# Nanobody substitutions against an Actinomycetes DNA-binding protein

The target was a DNA-binding protein from Actinomycetes, possibly just one domain of it.

Target sequence: MHQHSHDHCTMLTIVEAARILRVAVATTRYWRQIDYGPRSFKVGRHVRYWECEVRDWLQQLSSPPQRPVWAER

Starting nanobody, numbered sequentially along the chain: QVQLVESGGGLVQAGASLRLSCAASGSLDSVDIVEMGWYRQAPGKQRELVAAILDLGGAANYADSVKGRFTISRDRAKNMVYLQMNSLKPEDTAVYYCNFRYAYEDKLYNSWGQGTQVTVSS

Backbone model:
Amino acid sequence: MHQHSHDHCTMLTIVEAARILRVAVATTRYWRQIDYGPRSFKVGRHVRYWECEVRDWLQQLSSPPQRPVWAER
Amino acid sequence: QVQLVESGGGLVQAGASLRLSCAASGSLDSVDIVEMGWYRQAPGKQRELVAAILDLGGAANYADSVKGRFTISRDRAKNMVYLQMNSLKPEDTAVYYCNFRYAYEDKLYNSWGQGTQVTVSS
Repeated sequence: MHQHSHDHCTMLTIVEAARILRVAVATTRYWRQIDYGPRSFKVGRHVRYWECEVRDWLQQLSSPPQRPVWAER
Repeated sequence: QVQLVESGGGLVQAGASLRLSCAASGSLDSVDIVEMGWYRQAPGKQRELVAAILDLGGAANYADSVKGRFTISRDRAKNMVYLQMNSLKPEDTAVYYCNFRYAYEDKLYNSWGQGTQVTVSS
């Protein structure tokens, strides 16, 4: 189930998302450019993430998903 | 901050295999590796992507001309990246360069090796 309620989910900044992902913020920005990593969205000019979606994306990396994605460079 | 050394190139016959290796060294504890890859440049041509792999998650991308023949892989513990090249063709003749993309102090950098020559004779 990809869609779920965010009523109990924390909205994160890119810095907070990068901290959970344990990568540099620059890495997270690069991933956005190539359409990789957890879903992000904008509130005004600010990039945001849902904490639950960031953690779900990480969990998928520890499972065996296999669709290499290289959106753009 | 990151130095790269390629090895494994050489002269081979068409249809043969080679395995390229790239060893990273330097200030590896202070950087976040983002992406590792192989590029190649033939005489009179622009450098082109051959294969790249993302550090987290391991997603790989290949040039259309090498799909099914070349495989990129990595050993994260040893900071090594490899290119297995099977069914080599004369068109694969080039200098092959290793590239690491890494983050340091919230900026992205690229390091390049000096290159290793691969020559495929018909």

Every structure and outcome here was computed, and none was confirmed by experiment.

## Step 1: G57L

The binder's G57, in CDR2, only grazed target Y36 and L61. What G57L did, basically, was sharply reduce predicted binding relative to the starting design, the incumbent at this point. The variant could not be placed reliably on the target. The loop may have needed glycine's small size or its backbone freedom.

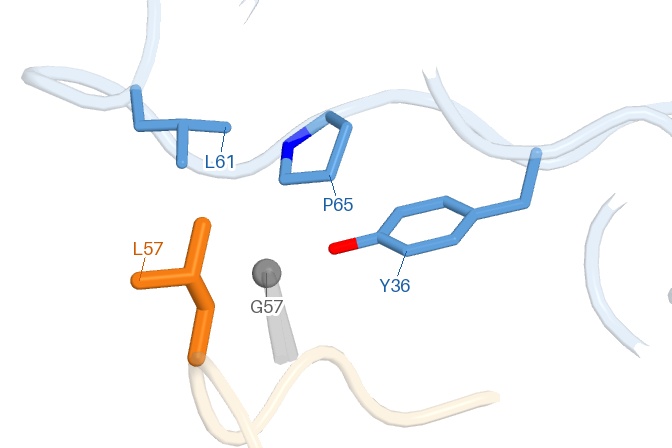
G57L beside target Y36, L61 and P65, with the old side chain gray, the new one orange and target residues blue, as in all the close-ups. In every panel, a dashed line is a polar contact in that particular model; the text follows the consensus of the predictions, so the two can differ.

## Step 2: G57S

G57S put a small polar side chain on the same spot by target Y36 and L61. If it were made, binding would probably be badly compromised. Serine leaned against Y36 and hydrogen-bonded to it, but binder L56 lost its own backbone hydrogen bond to Y36. Even a small side chain apparently disturbed the loop.

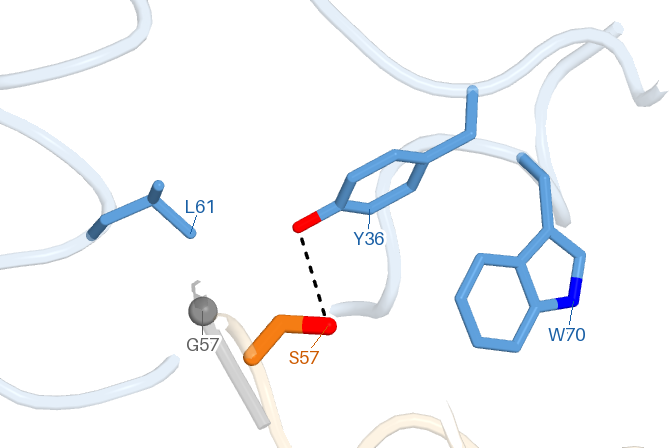
G57S with target Y36, L61 and W70.

## Step 3: E35Y

E35Y replaced a CDR1 glutamate that hydrogen-bonded to target Y30, lay against Y30 and W70, and formed a salt bridge with R73. The variant showed greatly reduced predicted binding. No dependable complex emerged, perhaps because tyrosine removed the charge and crowded the target's aromatic rings.

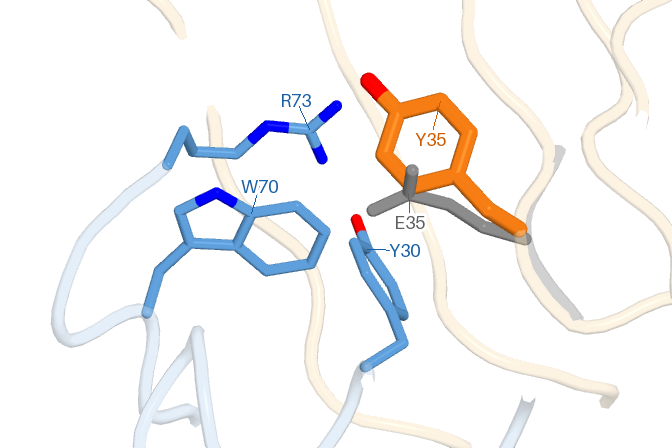
E35Y laid onto the earlier design's pose, with target Y30, W70 and R73.

## Step 4: L56I

In CDR2, L56 nestled against target W31, W57 and L61, while its backbone hydrogen-bonded to Y36. Against the incumbent, L56I roughly matched it in predicted binding and was not kept. Isoleucine held on to W31 and the backbone bond, which suggested that W57 and L61 mattered less.

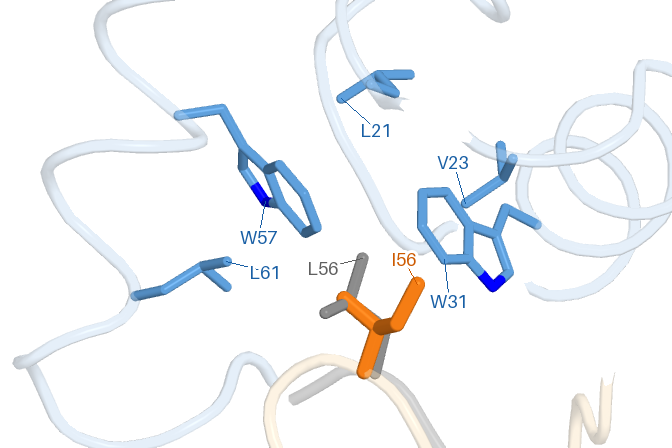
L56I among target W31, W57 and L61.

## Step 5: N61T

The binder's N61, also in CDR2, rested against target W70. What N61T did, basically, was leave predicted binding about where it was, so the incumbent stayed. Threonine made no lasting contact, and binder E35 and A52 also came away from W70. Those contacts were evidently dispensable.

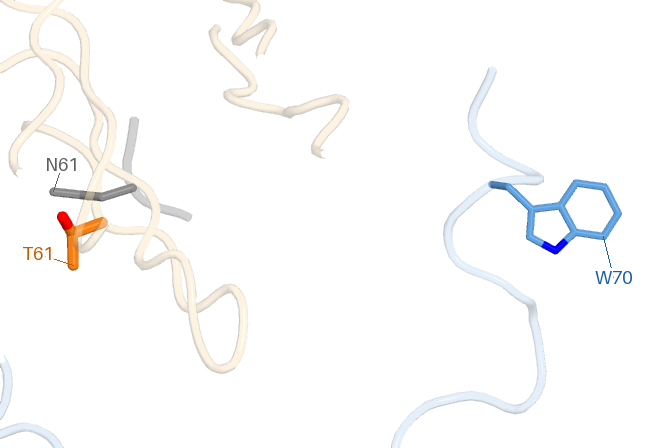
N61T near target W70.

## Step 6: L54D

L54 of CDR2 sat among target I34, Y36 and W70. If L54D were made, binding would probably be much weaker. The variant found no trustworthy pose. A charged carboxylate is costly to strip of water, and this greasy patch likely offered little in return.

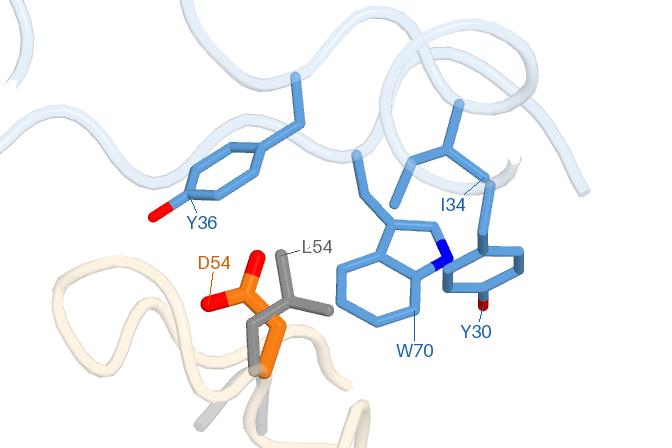
L54D laid onto the earlier design's pose, with target I34, Y36 and W70.

## Step 7: L54A

L54A trimmed the same leucine, between target I34, Y36 and W70, to a methyl group. This variant showed far weaker predicted binding, and its placement was uncertain. Being nonpolar did not seem sufficient, since alanine was probably too short to fill the space.

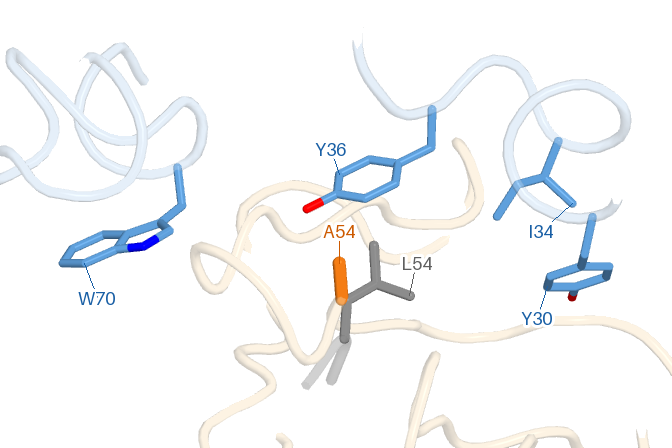
L54A with target I34, Y36 and W70.

## Step 8: L108Y

In CDR3, L108 lay against A26 and Y30 on a target helix. Next to the incumbent, L108Y fell far short in predicted binding. No convincing complex formed, possibly because a long, rigid ring could not fit where leucine had.

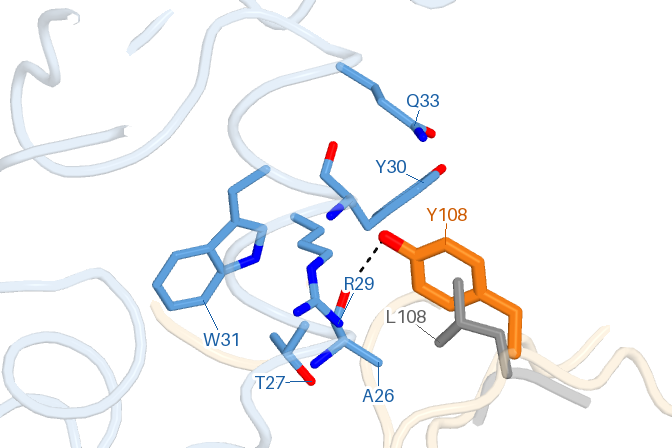
L108Y by target A26, R29 and Y30.

## Step 9: A59P

The CDR2 residue A59 brushed target Y36, P68 and W70. What A59P did, basically, was cut predicted binding severely. The pose became unreliable. Proline restricts the backbone and lacks an amide hydrogen, so it may have distorted the loop.

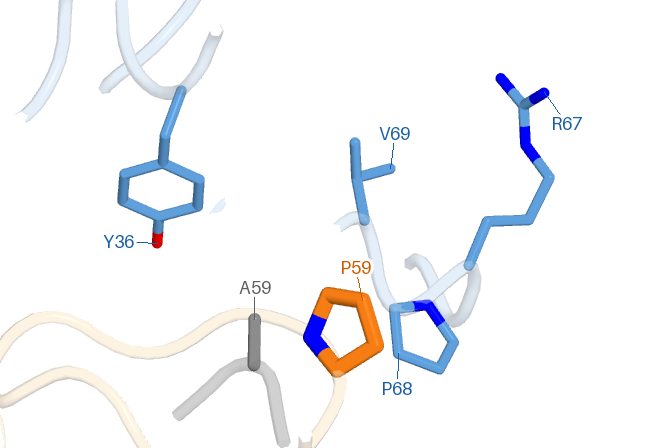
A59P laid onto the earlier design's pose, with target Y36, R67 and P68.

## Step 10: L54Y

L54Y offered target I34, Y36 and W70 an aromatic ring in place of the binder's leucine. If it were made, binding would probably suffer heavily. The variant did not dock with any certainty. Taken with alanine and aspartate, this pointed to a site that wanted a medium-sized hydrophobe.

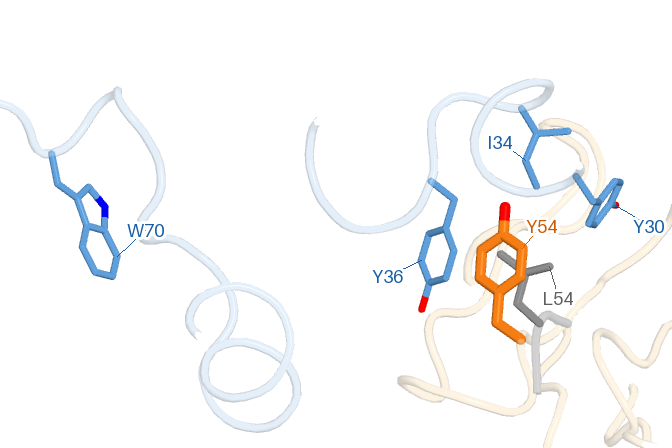
L54Y with target Y30, I34, Y36 and W70.

## Step 11: G57F

G57F added a large ring where the binder's glycine had skimmed target Y36 and L61. The variant showed a steep drop in predicted binding. Phenylalanine reached target W57, but binder L56 lost W57, L61 and its backbone bond to Y36. As with serine, the new contact seemed to come at the neighbor's expense.

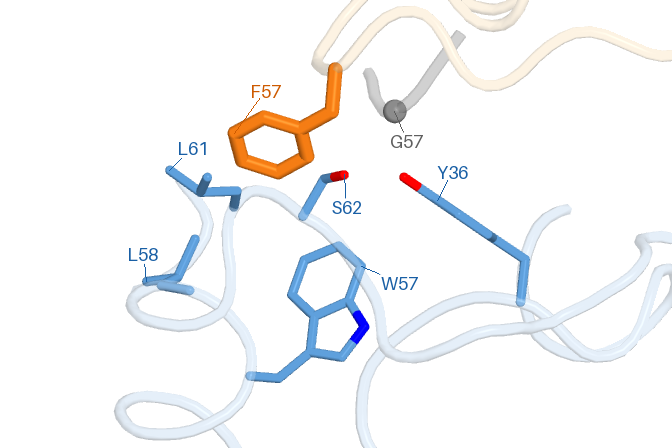
G57F near target Y36, W57 and L61.

## Step 12: L56P

L56P changed the leucine that touched target W31, W57 and L61 and made the backbone bond to Y36. It trailed the incumbent by a wide margin in predicted binding. No credible pose was found. Unlike isoleucine, proline probably could not preserve the backbone geometry or the reach to W31.

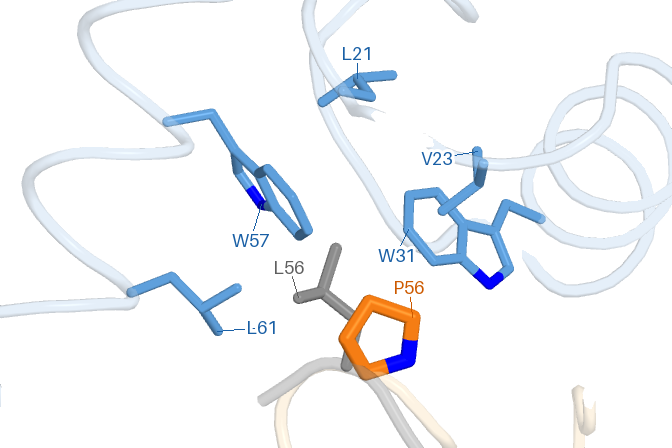
L56P among target W31, W57 and L61.

## Step 13: A103H

In CDR3, A103 made glancing contact with target A24, A26 and T27. What A103H did, basically, was lower predicted binding drastically. The binder's position was left in doubt. Alanine's light touch may have reflected a narrow gap with no room for histidine.

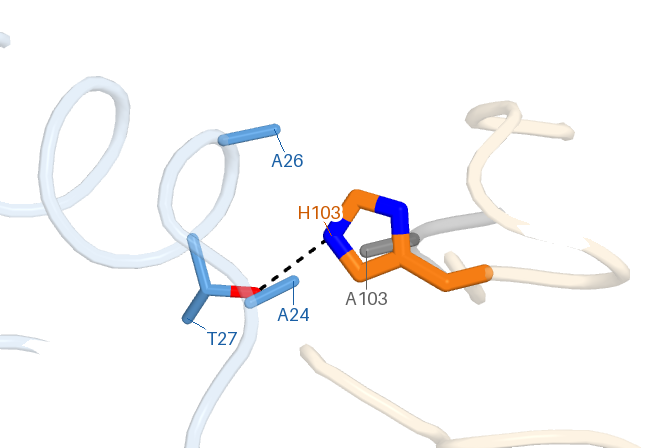
A103H facing target A24, A26 and T27.

## Step 14: G57Y

G57Y tried tyrosine at the binder's glycine bordering target Y36 and L61. If it were made, binding would probably be severely impaired. No reliable arrangement emerged. With small, aliphatic and aromatic replacements all faring badly, the loop appeared to need glycine itself.

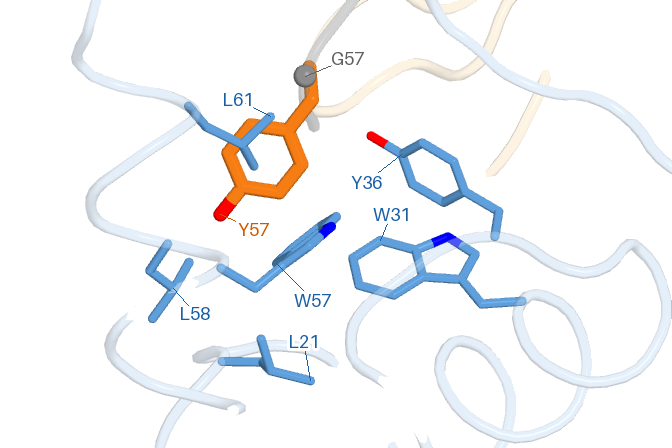
G57Y with target W31, Y36, W57 and L61.

## Step 15: A60G

A60G removed the methyl group from a CDR2 residue with no consistent target contact. The variant showed much poorer predicted binding. Glycine made no steady contact either, but the binder shifted: its E35 and A52 left target W70, and its L56 lost the backbone bond to Y36. Similar W70 losses had been tolerated in step 5, so a loosened loop and the broken bond were likelier causes.

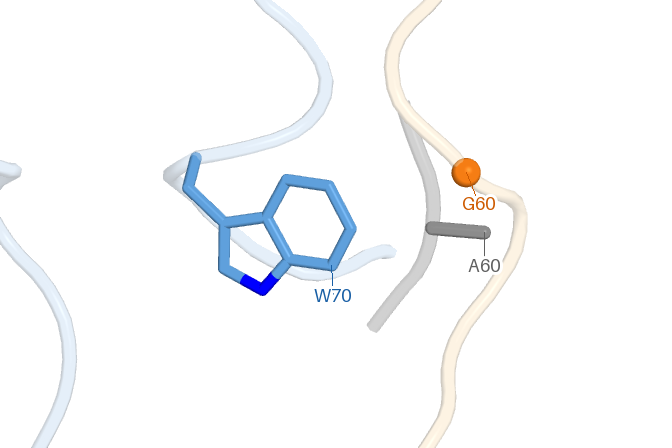
A60G with target W70.

## Step 16: L54I

L54I swapped the binder's leucine among target I34, Y36 and W70 for its isomer. It outperformed the incumbent in predicted binding and took its place. Isoleucine kept Y36 and W70 but no longer sat against I34, so the contacts did not explain the gain. It preserved size and hydrophobicity, and its branching nearer the backbone may have steadied the loop.

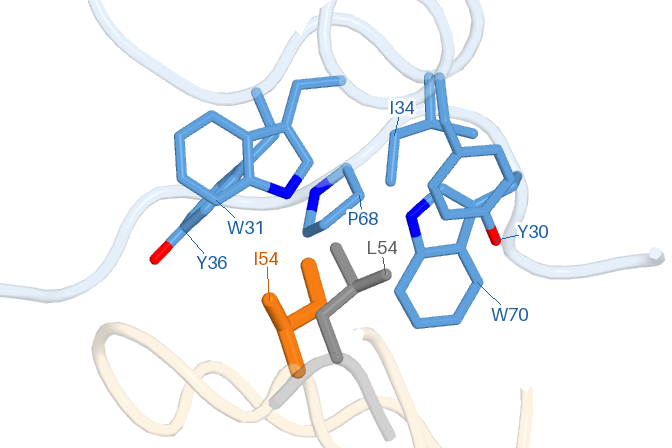
L54I with target I34, Y36 and W70.

## Step 17: N61G

On the new incumbent, N61G removed the binder side chain resting on target W70. What it did, basically, was leave predicted binding much the same, and it was not carried forward. Glycine only grazed W70. Like the threonine result, this implied that asparagine contributed little.

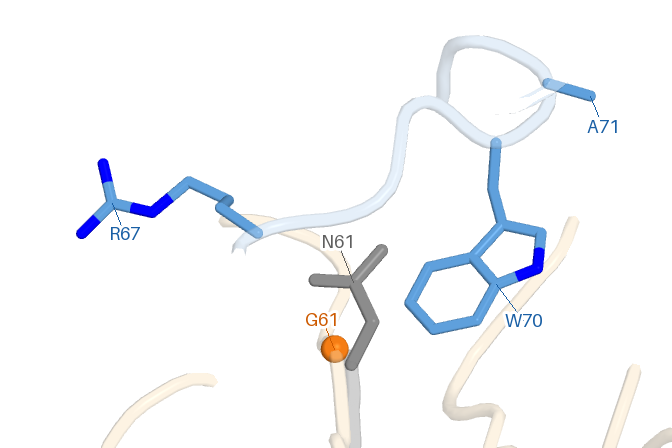
N61G near target R67, W70 and A71.

## Step 18: L56Y

L56Y enlarged the binder residue lodged against target W31, W57 and L61, with its backbone bonded to Y36. If it were made, binding would probably be far weaker than the incumbent's. The complex could not be modelled with confidence. A site that accepted leucine and isoleucine was plausibly too tight or too nonpolar for tyrosine.

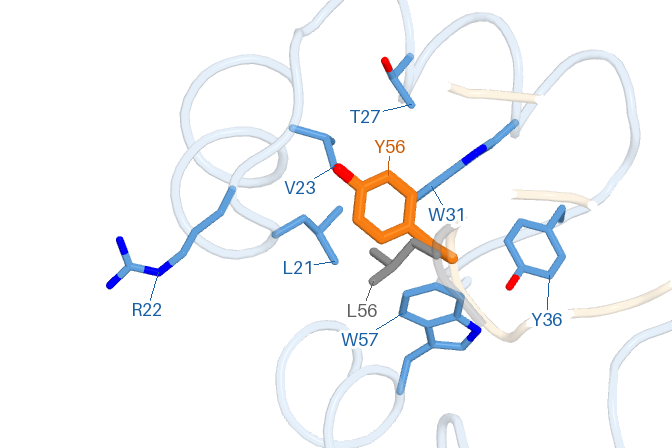
L56Y laid onto the earlier design's pose, with target W31, Y36 and W57.

## Step 19: D32E

D32 in CDR1 had hydrogen-bonded to the backbone of target A24 in the starting design, but in the incumbent it only brushed V23 and A24. The D32E variant showed improved predicted binding and was kept. Glutamate settled against V23 and A24 and hydrogen-bonded to both the A24 backbone and T27. Elsewhere, binder A59 closed onto target Y36, and binder D106 gained a hydrogen bond to the backbone of target V25. The extra methylene probably brought the carboxylate within comfortable reach of its partners.

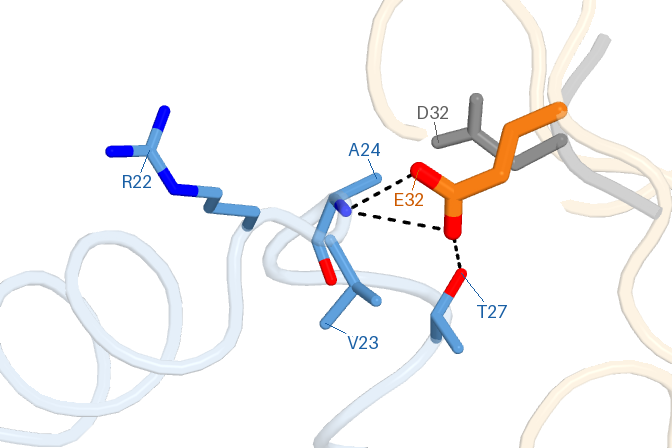
D32E with target V23, A24 and T27.

## What this target wants from a binder

The best design carried L54I and D32E. Its predicted binding was far better than the starting design's, although the modelled interface was only moderately confident.

Final sequence: QVQLVESGGGLVQAGASLRLSCAASGSLDSVEIVEMGWYRQAPGKQRELVAAIIDLGGAANYADSVKGRFTISRDRAKNMVYLQMNSLKPEDTAVYYCNFRYAYEDKLYNSWGQGTQVTVSS

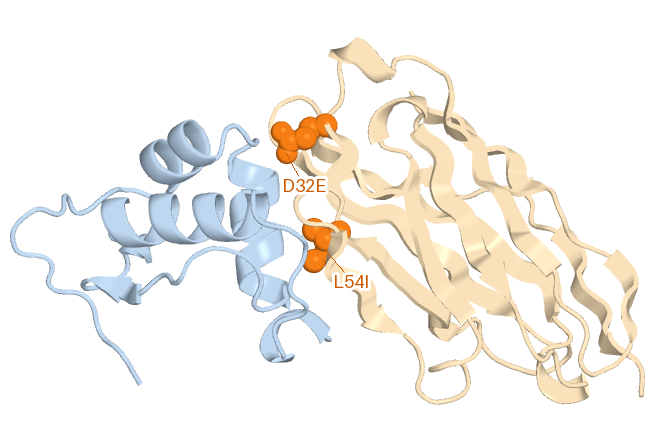
The whole final complex, with the target pale blue, the binder pale orange and the side chains that differ from the start as orange spheres.

The predictions favored medium-sized aliphatic side chains in CDR2. Binder I54 lay against target I34 and Y36 in the final complex. Position 56 took leucine or isoleucine, each touching target W31 and keeping the backbone bond to Y36. That bond was missing in every poorer variant that still had a clear pose. Binder G57, A59 and A60 were best left alone, probably to hold the loop's shape, whereas position 61 was forgiving.

Target Y30 was the other hub, hydrogen-bonded by binder E35 and R101 and flanked by binder V34 and L108. Acidic side chains suited the start of that target helix: binder E32 bonded to target A24 and T27, and binder D106 bonded to the V25 and A26 backbone and paired with R29. V34, R101 and D106 were never varied, so their roles rested on contacts alone.

The predictions went against aromatic rings at binder positions 35, 54, 56, 57, 103 and 108, proline at 56 or 59, alanine or aspartate at 54, glycine at 60 and every side chain tried at 57. They favored small adjustments of shape and reach that preserved each residue's chemistry.